The starting design was a nanobody, a single antibody domain of 114 residues, modelled against the Roadblock/LAMTOR2 domain-containing protein from Thermofilum pendens. Structures and outcomes alike were computed rather than measured, so every verdict below is a prediction about binding, not an observation of it. Residues are numbered sequentially along each chain shown, not by an antibody numbering scheme.

Target sequence: MSKPLVEIEELTTESVTKLLLSLGAERVAVFSEDWKLLFAHPTEEEGDSLKSIGASLSIFLDESSPWLFLRREERTVVLVKVEGAFIVVEGDIKPSDADLVVLLGRLLVE

Starting design: QVQLVETGGGLVQPGGSLRLSCTASGFTLSTYLNTWYRQAPGKQRELVAVILPGGDWTNYTDSVRGRFTISRDNTKNMVYLQMNSLKPEDTAVYYCNVAGGDSWGQGTQVTVSS

The two are predicted to dock like this:
Amino acid sequence: MSKPLVEIEELTTESVTKLLLSLGAERVAVFSEDWKLLFAHPTEEEGDSLKSIGASLSIFLDESSPWLFLRREERTVVLVKVEGAFIVVEGDIKPSDADLVVLLGRLLVE
Amino acid sequence: QVQLVETGGGLVQPGGSLRLSCTASGFTLSTYLNTWYRQAPGKQRELVAVILPGGDWTNYTDSVRGRFTISRDNTKNMVYLQMNSLKPEDTAVYYCNVAGGDSWGQGTQVTVSS
Repeated sequence: MSKPLVEIEELTTESVTKLLLSLGAERVAVFSEDWKLLFAHPTEEEGDSLKSIGASLSIFLDESSPWLFLRREERTVVLVKVEGAFIVVEGDIKPSDADLVVLLGRLLVE
Repeated sequence: QVQLVETGGGLVQPGGSLRLSCTASGFTLSTYLNTWYRQAPGKQRELVAVILPGGDWTNYTDSVRGRFTISRDNTKNMVYLQMNSLKPEDTAVYYCNVAGGDSWGQGTQVTVSS
């Protein structure tokens, strides 16, 4: 089922999350550098469930590759490292939308 | 029905400039996150530039940063991509869209060749 287009009156955590959902995200979480949950969608429990895969994948990040996109069949995890935080986005995200998902994920921290 | 129309493409020498335009029928572009993508033959479509509502934040893929500028004119319901210092690697069909949009226009061909 195609998702409706998202109108943005202002840039907020809520509107950025809606944009991510429109690109196929289903679960979104922001963690501190020591993996404490800072933000979650749709619930704290579902967001916190992304901790183990996010932490496991984070060992593959470095300064030149501060994000990664892992897709198997129709399930995708996007992990983004910014100063002070990790962002984990999970859902059915097309490879062509990876750059936009990374960019929107960063906006959740700012 | 939402239709997106891209114009302004063409053949240009390396180092040249082009300005692409994006218009939409059936809705107002200024309330959405507006995007430019491009697709070269044999490659997947890639993000080039994005502009947030209000125009106070823009971002670009690394290969075009400093050379391309996205902008909008809300009174004309238009979004633009100013492309300067063009390189052969910029050759592609360019498409505009809004975030989450699954309808694409025909695009506009940009060819950079010496």

The nanobody sat on a largely greasy surface of the target, built from the loop residues L5, V6, E7, I8 and L11 and from helical residues that include L19, L23, L100, L103 and L107. All three of its binding loops, the CDRs, took part. In CDR1, T31 lay against the target's E7 and shared a backbone-to-backbone hydrogen bond with I8, while Y32 rested on L5, V6 and E7 and hydrogen-bonded to E7. In CDR2, V50, W57 and N59 met L103, with W57 also reaching L107; L52 covered L11, and P53 sat against I8. V98 in CDR3 touched L5, and the framework residue L47 leaned on D99 and L100. This design was the first "current lead", the version each new mutant had to beat.

The first mutant carried Y32->F in CDR1. Predicted binding was essentially unchanged, and the current lead stayed as it was. F32 kept the tyrosine's contacts with the target's L5, V6 and E7 but lost the hydrogen bond to E7. That bond therefore seems to have added little here, at least while an aromatic ring remained.

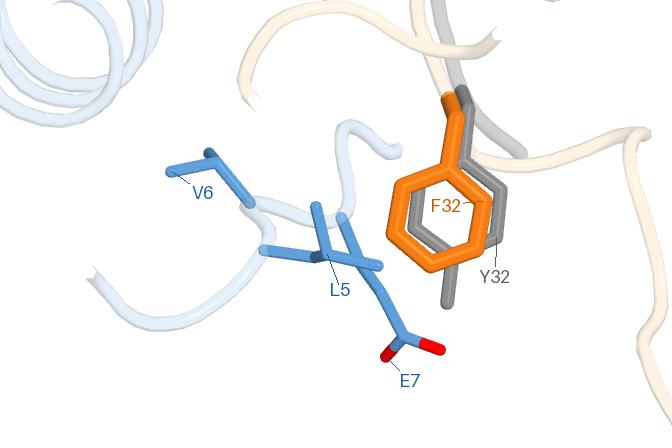
Y32->F on the binder, with the old side chain in gray, the new one in orange and the target's L5, V6 and E7 in blue. Dashes in these pictures mark polar contacts in a single prediction; some don't hold up in repeat predictions, and the text doesn't count them.

Next came L33->F, one position along CDR1. Predicted binding was greatly reduced, and the substitution was dropped. L33 had made only light contact with the target's I8, L19, L100 and L104, and the model did not settle on a placement for F33. Both side chains are greasy, so the likelier problem is size: phenylalanine may be too bulky for this spot.

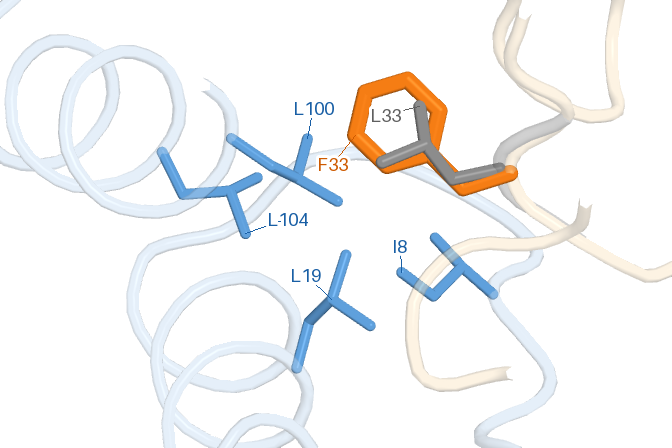
L33->F on the binder, beside the target's I8, L19, L100 and L104.

The following mutant returned to position 32 with Y32->A. Predicted binding was reduced, and the tyrosine stayed. Alanine has no ring to cover L5, V6 and E7, and its own placement was uncertain. Since phenylalanine had held its ground at this position, the ring itself appears to be what matters.

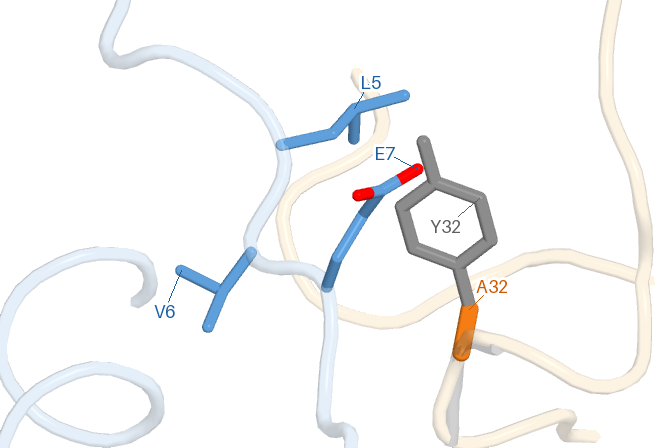
Y32->A laid onto the earlier design's pose, with the target's L5, V6 and E7.

In the next mutant, T31->K changed the neighboring CDR1 residue. Predicted binding was improved, and K31 was carried forward in a new current lead. The listed contacts were the same before and after: packing against the target's E7 and the backbone hydrogen bond with I8. What changed was charge, and a positive lysine beside a negative glutamate probably accounts for the gain.

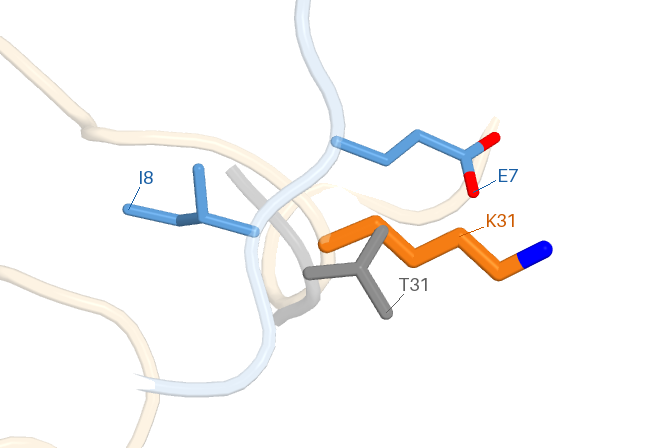
T31->K on the binder, next to the target's E7 and I8.

Attention then moved to CDR3 with A99->Y. This left predicted binding greatly reduced, and the current lead kept its alanine. A99 had only brushed the target's L5, L19, S22, L23 and L100, and no reliable placement emerged for Y99. Tyrosine is far larger than alanine, and the space here may not accommodate it.

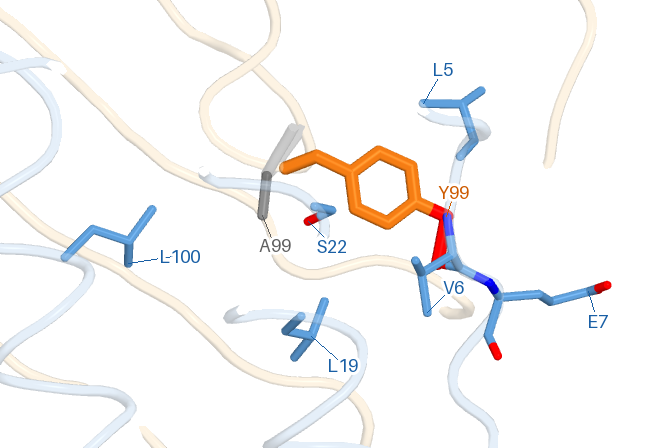
A99->Y on the binder, with the target's L5, V6, E7, L19, S22 and L100.

G100->M was tried at the adjacent CDR3 position. Predicted binding again fell by a wide margin, so glycine was retained. G100 had slight contact with the target's L5, S22 and L23, while the position of M100 could not be modelled with confidence. Glycine has no side chain, and adding a long one may have crowded the interface.

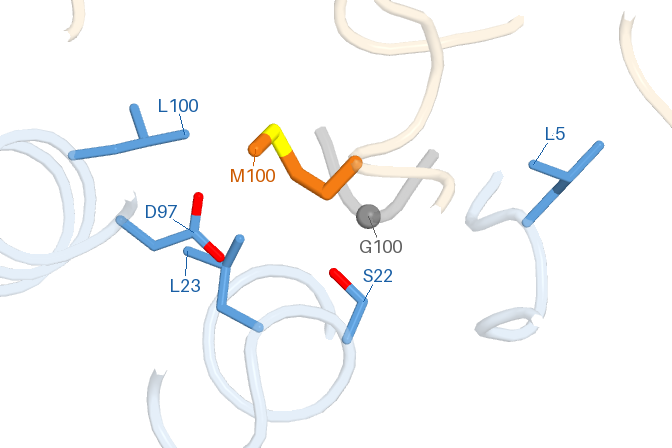
G100->M on the binder, near the target's L5, S22, L23, D97 and L100.

Another mutant took Y32 down to the smallest residue, Y32->G. Predicted binding was reduced, and Y32 remained in the current lead. G32 kept only a faint contact with V6. Elsewhere on the binder, V2 came to rest on the target's L5 and F27 on E7, but these new contacts evidently did not make up for the missing aromatic ring.

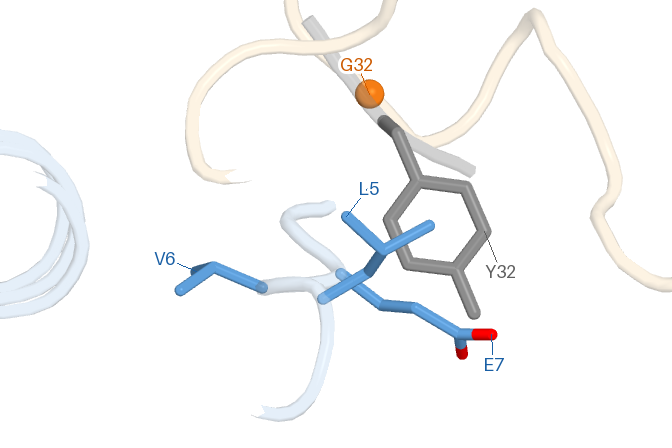
Y32->G on the binder, facing the target's L5, V6 and E7.

Two CDR3 substitutions were then made together, A99->Y and D102->T. Predicted binding was greatly reduced, and neither was kept. D102 had barely met the target's S2, and neither new side chain could be placed reliably. A99->Y had already been just as damaging by itself, so it is enough to explain the loss; what D102->T contributed cannot be told.

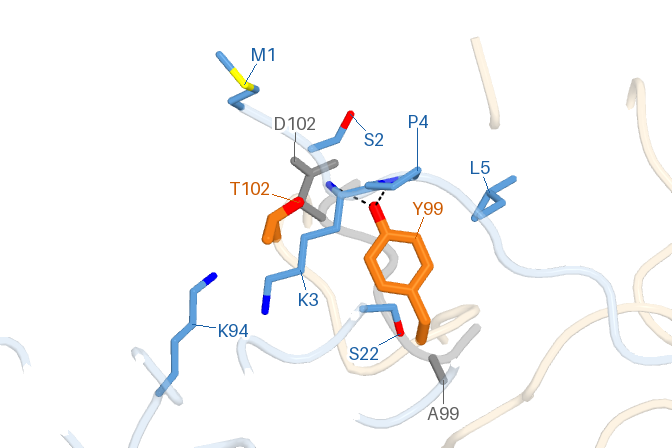
A99->Y and D102->T on the binder, with the target's M1, S2, K3, P4, L5, S22 and K94.

The next pair joined V50->K in CDR2 to A99->G in CDR3. Predicted binding was much reduced, and both were discarded. V50 had packed against the target's L103, and the model was unsure of K50 and G99 alike. A charged lysine is a poor match for a leucine, which may be part of the story, but the pair does not reveal how the blame divides.

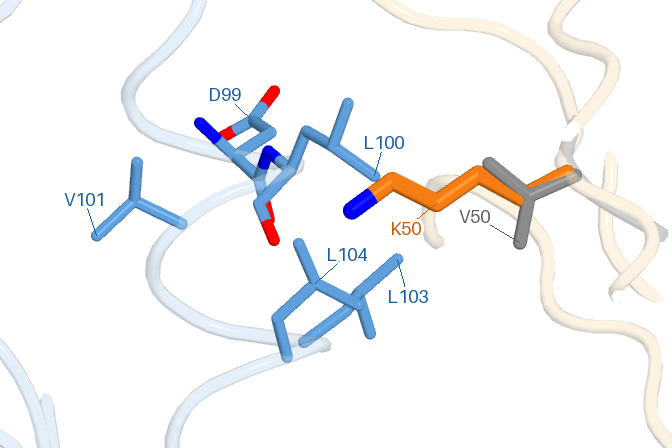
V50->K laid onto the earlier design's pose, with the target's D99, L100, V101, L103 and L104.

N59->L put a greasy side chain in CDR2, where asparagine had rested on the target's L103. Predicted binding was greatly reduced, and N59 stayed. On paper, leucine against leucine looks favorable, yet L59 found no dependable position. The contacts do not explain the size of the loss.

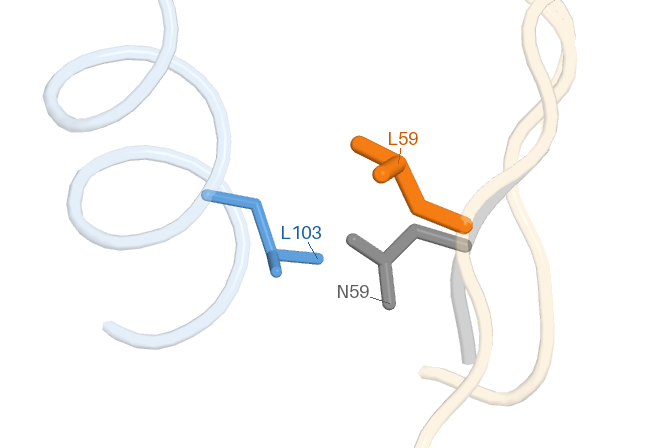
N59->L on the binder, beside the target's L103.

V50->L was a gentler change in CDR2, from one greasy residue to a slightly larger one. Predicted binding was nonetheless reduced, and valine was kept. L50 still packed against the target's L103, just as V50 had, so the contact list offers no clear reason. The extra bulk may have been unwelcome.

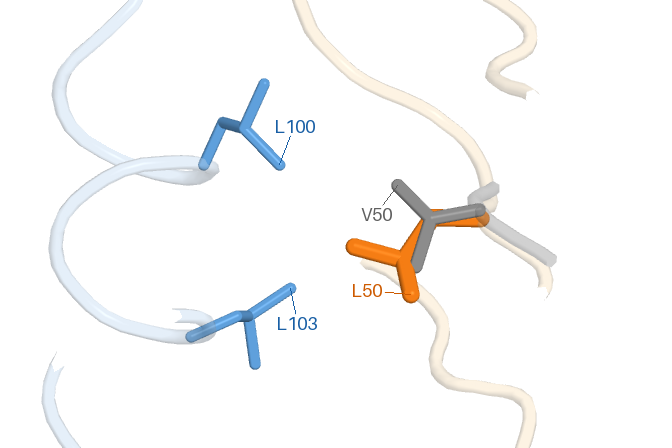
V50->L on the binder, with the target's L100 and L103.

With G100->D, CDR3 received a negative charge in place of glycine. Predicted binding was greatly reduced, and the substitution was rejected. D100 had no trustworthy placement near L5, S22 and L23, the target residues that G100 had lightly touched. A charged side chain is an unlikely partner for the two leucines, and any side chain at all may be a burden here.

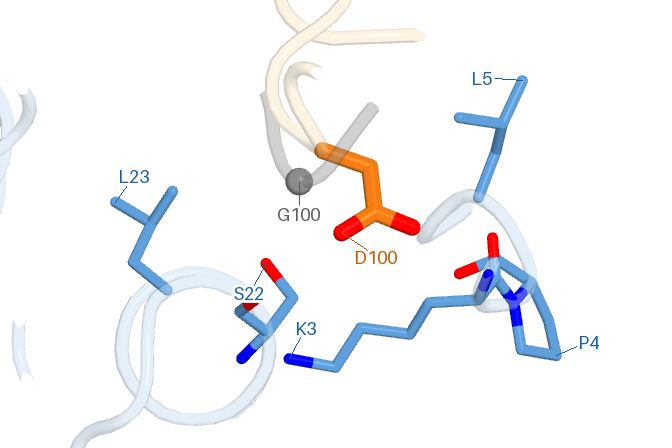
G100->D on the binder, near the target's K3, P4, L5, S22 and L23.

A double mutant combined Y32->N in CDR1 with G100->L in CDR3. Predicted binding dropped heavily, and the current lead was unaltered. Neither N32 nor L100 of the binder could be positioned with confidence. Asparagine lacks the aromatic ring that had covered L5, V6 and E7, but the pair alone cannot separate that cost from the effect of G100->L.

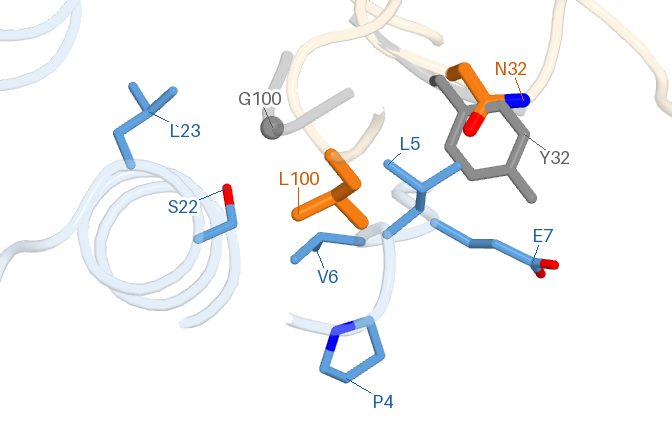
Y32->N and G100->L laid onto the earlier design's pose, with the target's P4, L5, V6, E7, S22 and L23.

G100->L was then tested alone. Predicted binding was still greatly reduced, so this substitution was sufficient by itself for a large loss. The new leucine did pack against the target's L23 and L100, V50 gained contact with that same L100, and A99 with L5; V98, however, let go of L5. More greasy contact did not mean a better prediction, perhaps because the added bulk disturbed the rest of the fit.

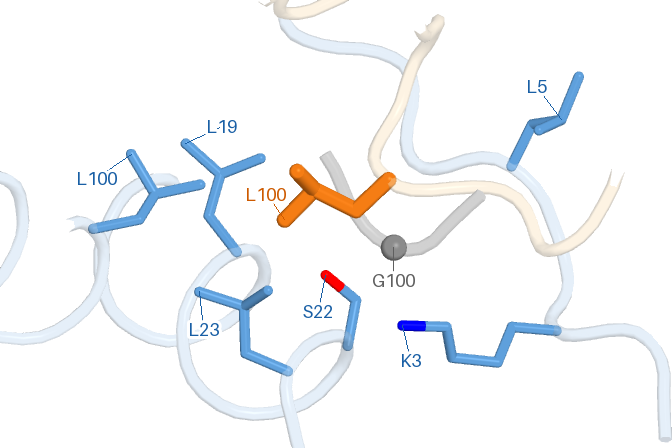
G100->L on the binder, with the target's K3, L5, L19, S22, L23 and L100.

K31->T and W57->E were introduced together, the first undoing the earlier lysine. Predicted binding was reduced, and both were set aside. T31 gained a hydrogen bond to the target's E7 while Y32 lost its own, and P53 reached L11. W57 had packed on L107, whereas E57 had no lasting contact with the target. Losing the lysine's charge and the tryptophan's greasy surface could each have hurt, but their shares are unknown.

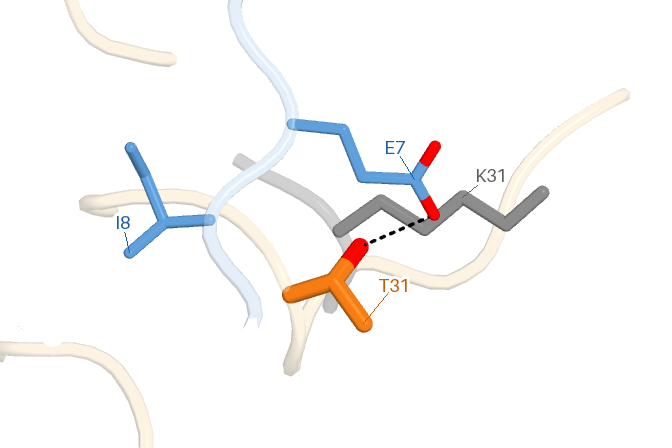
K31->T on the binder, next to the target's E7 and I8.

Another pair placed T58->S in CDR2 and A99->V in CDR3. Predicted binding was improved, and both entered the new current lead. Residue 58 had no steady contact with the target before or after. V99, by contrast, packed on L19, L23 and L100, and V50 also met L100, although Y32 gave up its hydrogen bond to E7. The contacts point to the modestly larger, greasy valine as the likelier source of the gain, but the two substitutions were never separated.

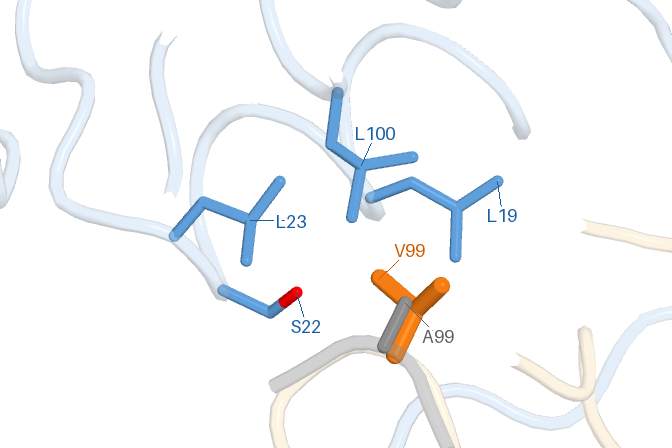
A99->V on the binder, with the target's L19, S22, L23 and L100.

L52->S replaced a greasy CDR2 residue with a small polar one. Predicted binding was greatly improved, and S52 was carried forward. L52 had packed on the target's L11, which S52 scarcely reached. In exchange, L33 now packed on L11, and Y32 regained its hydrogen bond to E7. The smaller serine may have made room for L33, though this remains an inference.

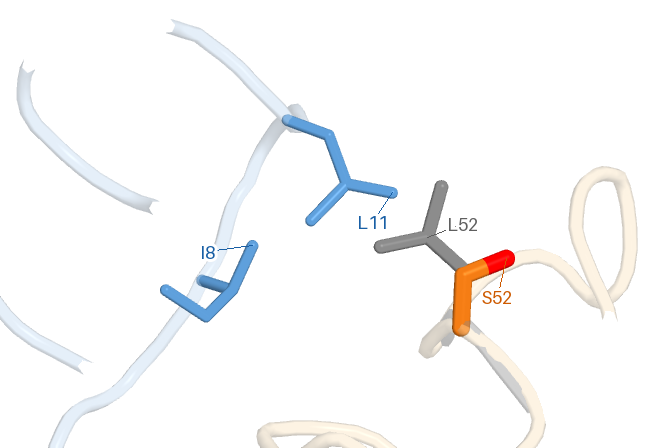
L52->S on the binder, with the target's I8 and L11.

This last mutant was the best overall, with predicted binding far better than that of the starting design. It carried four substitutions: T31->K, L52->S, T58->S and A99->V.

Final design: QVQLVETGGGLVQPGGSLRLSCTASGFTLSKYLNTWYRQAPGKQRELVAVISPGGDWSNYTDSVRGRFTISRDNTKNMVYLQMNSLKPEDTAVYYCNVVGGDSWGQGTQVTVSS

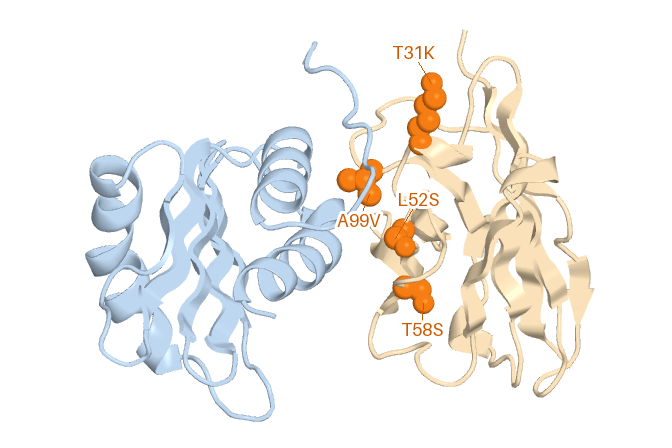
The whole final complex, with the target in pale blue, the binder in pale orange and the side chains that differ from the start as orange spheres.

What this target seems to want, by these predictions, is a binder with greasy side chains of carefully limited size and a positive charge at one edge. In CDR1, the predictions favor lysine at 31, beside the target's E7, and an aromatic residue at 32 to cover L5, V6 and E7; tyrosine and phenylalanine ranked alike, while alanine and glycine fell behind. Leucine suits 33, where it meets I8, L11 and L19, and phenylalanine did badly.

In CDR2, valine at 50 was preferred to leucine, and asparagine at 59 to leucine. Serine at 52 was strongly favored over leucine, even though it touches the target less. Tryptophan at 57 packs on L11 and L107 and looks worth keeping, although its only replacement, glutamate, was tested alongside the loss of K31.

In CDR3, position 99 appears to welcome valine against L19, L23 and L100, with the caution that it arrived together with T58->S; tyrosine there was far too costly. Position 100 should stay glycine, since methionine, aspartate and leucine all brought large losses. One possible weakness remains untested: the binder's E46 sits close to the target's D99, and two like charges would be expected to repel. The broader lesson is to judge a substitution by how the whole interface settles, not by how many contacts the new side chain makes.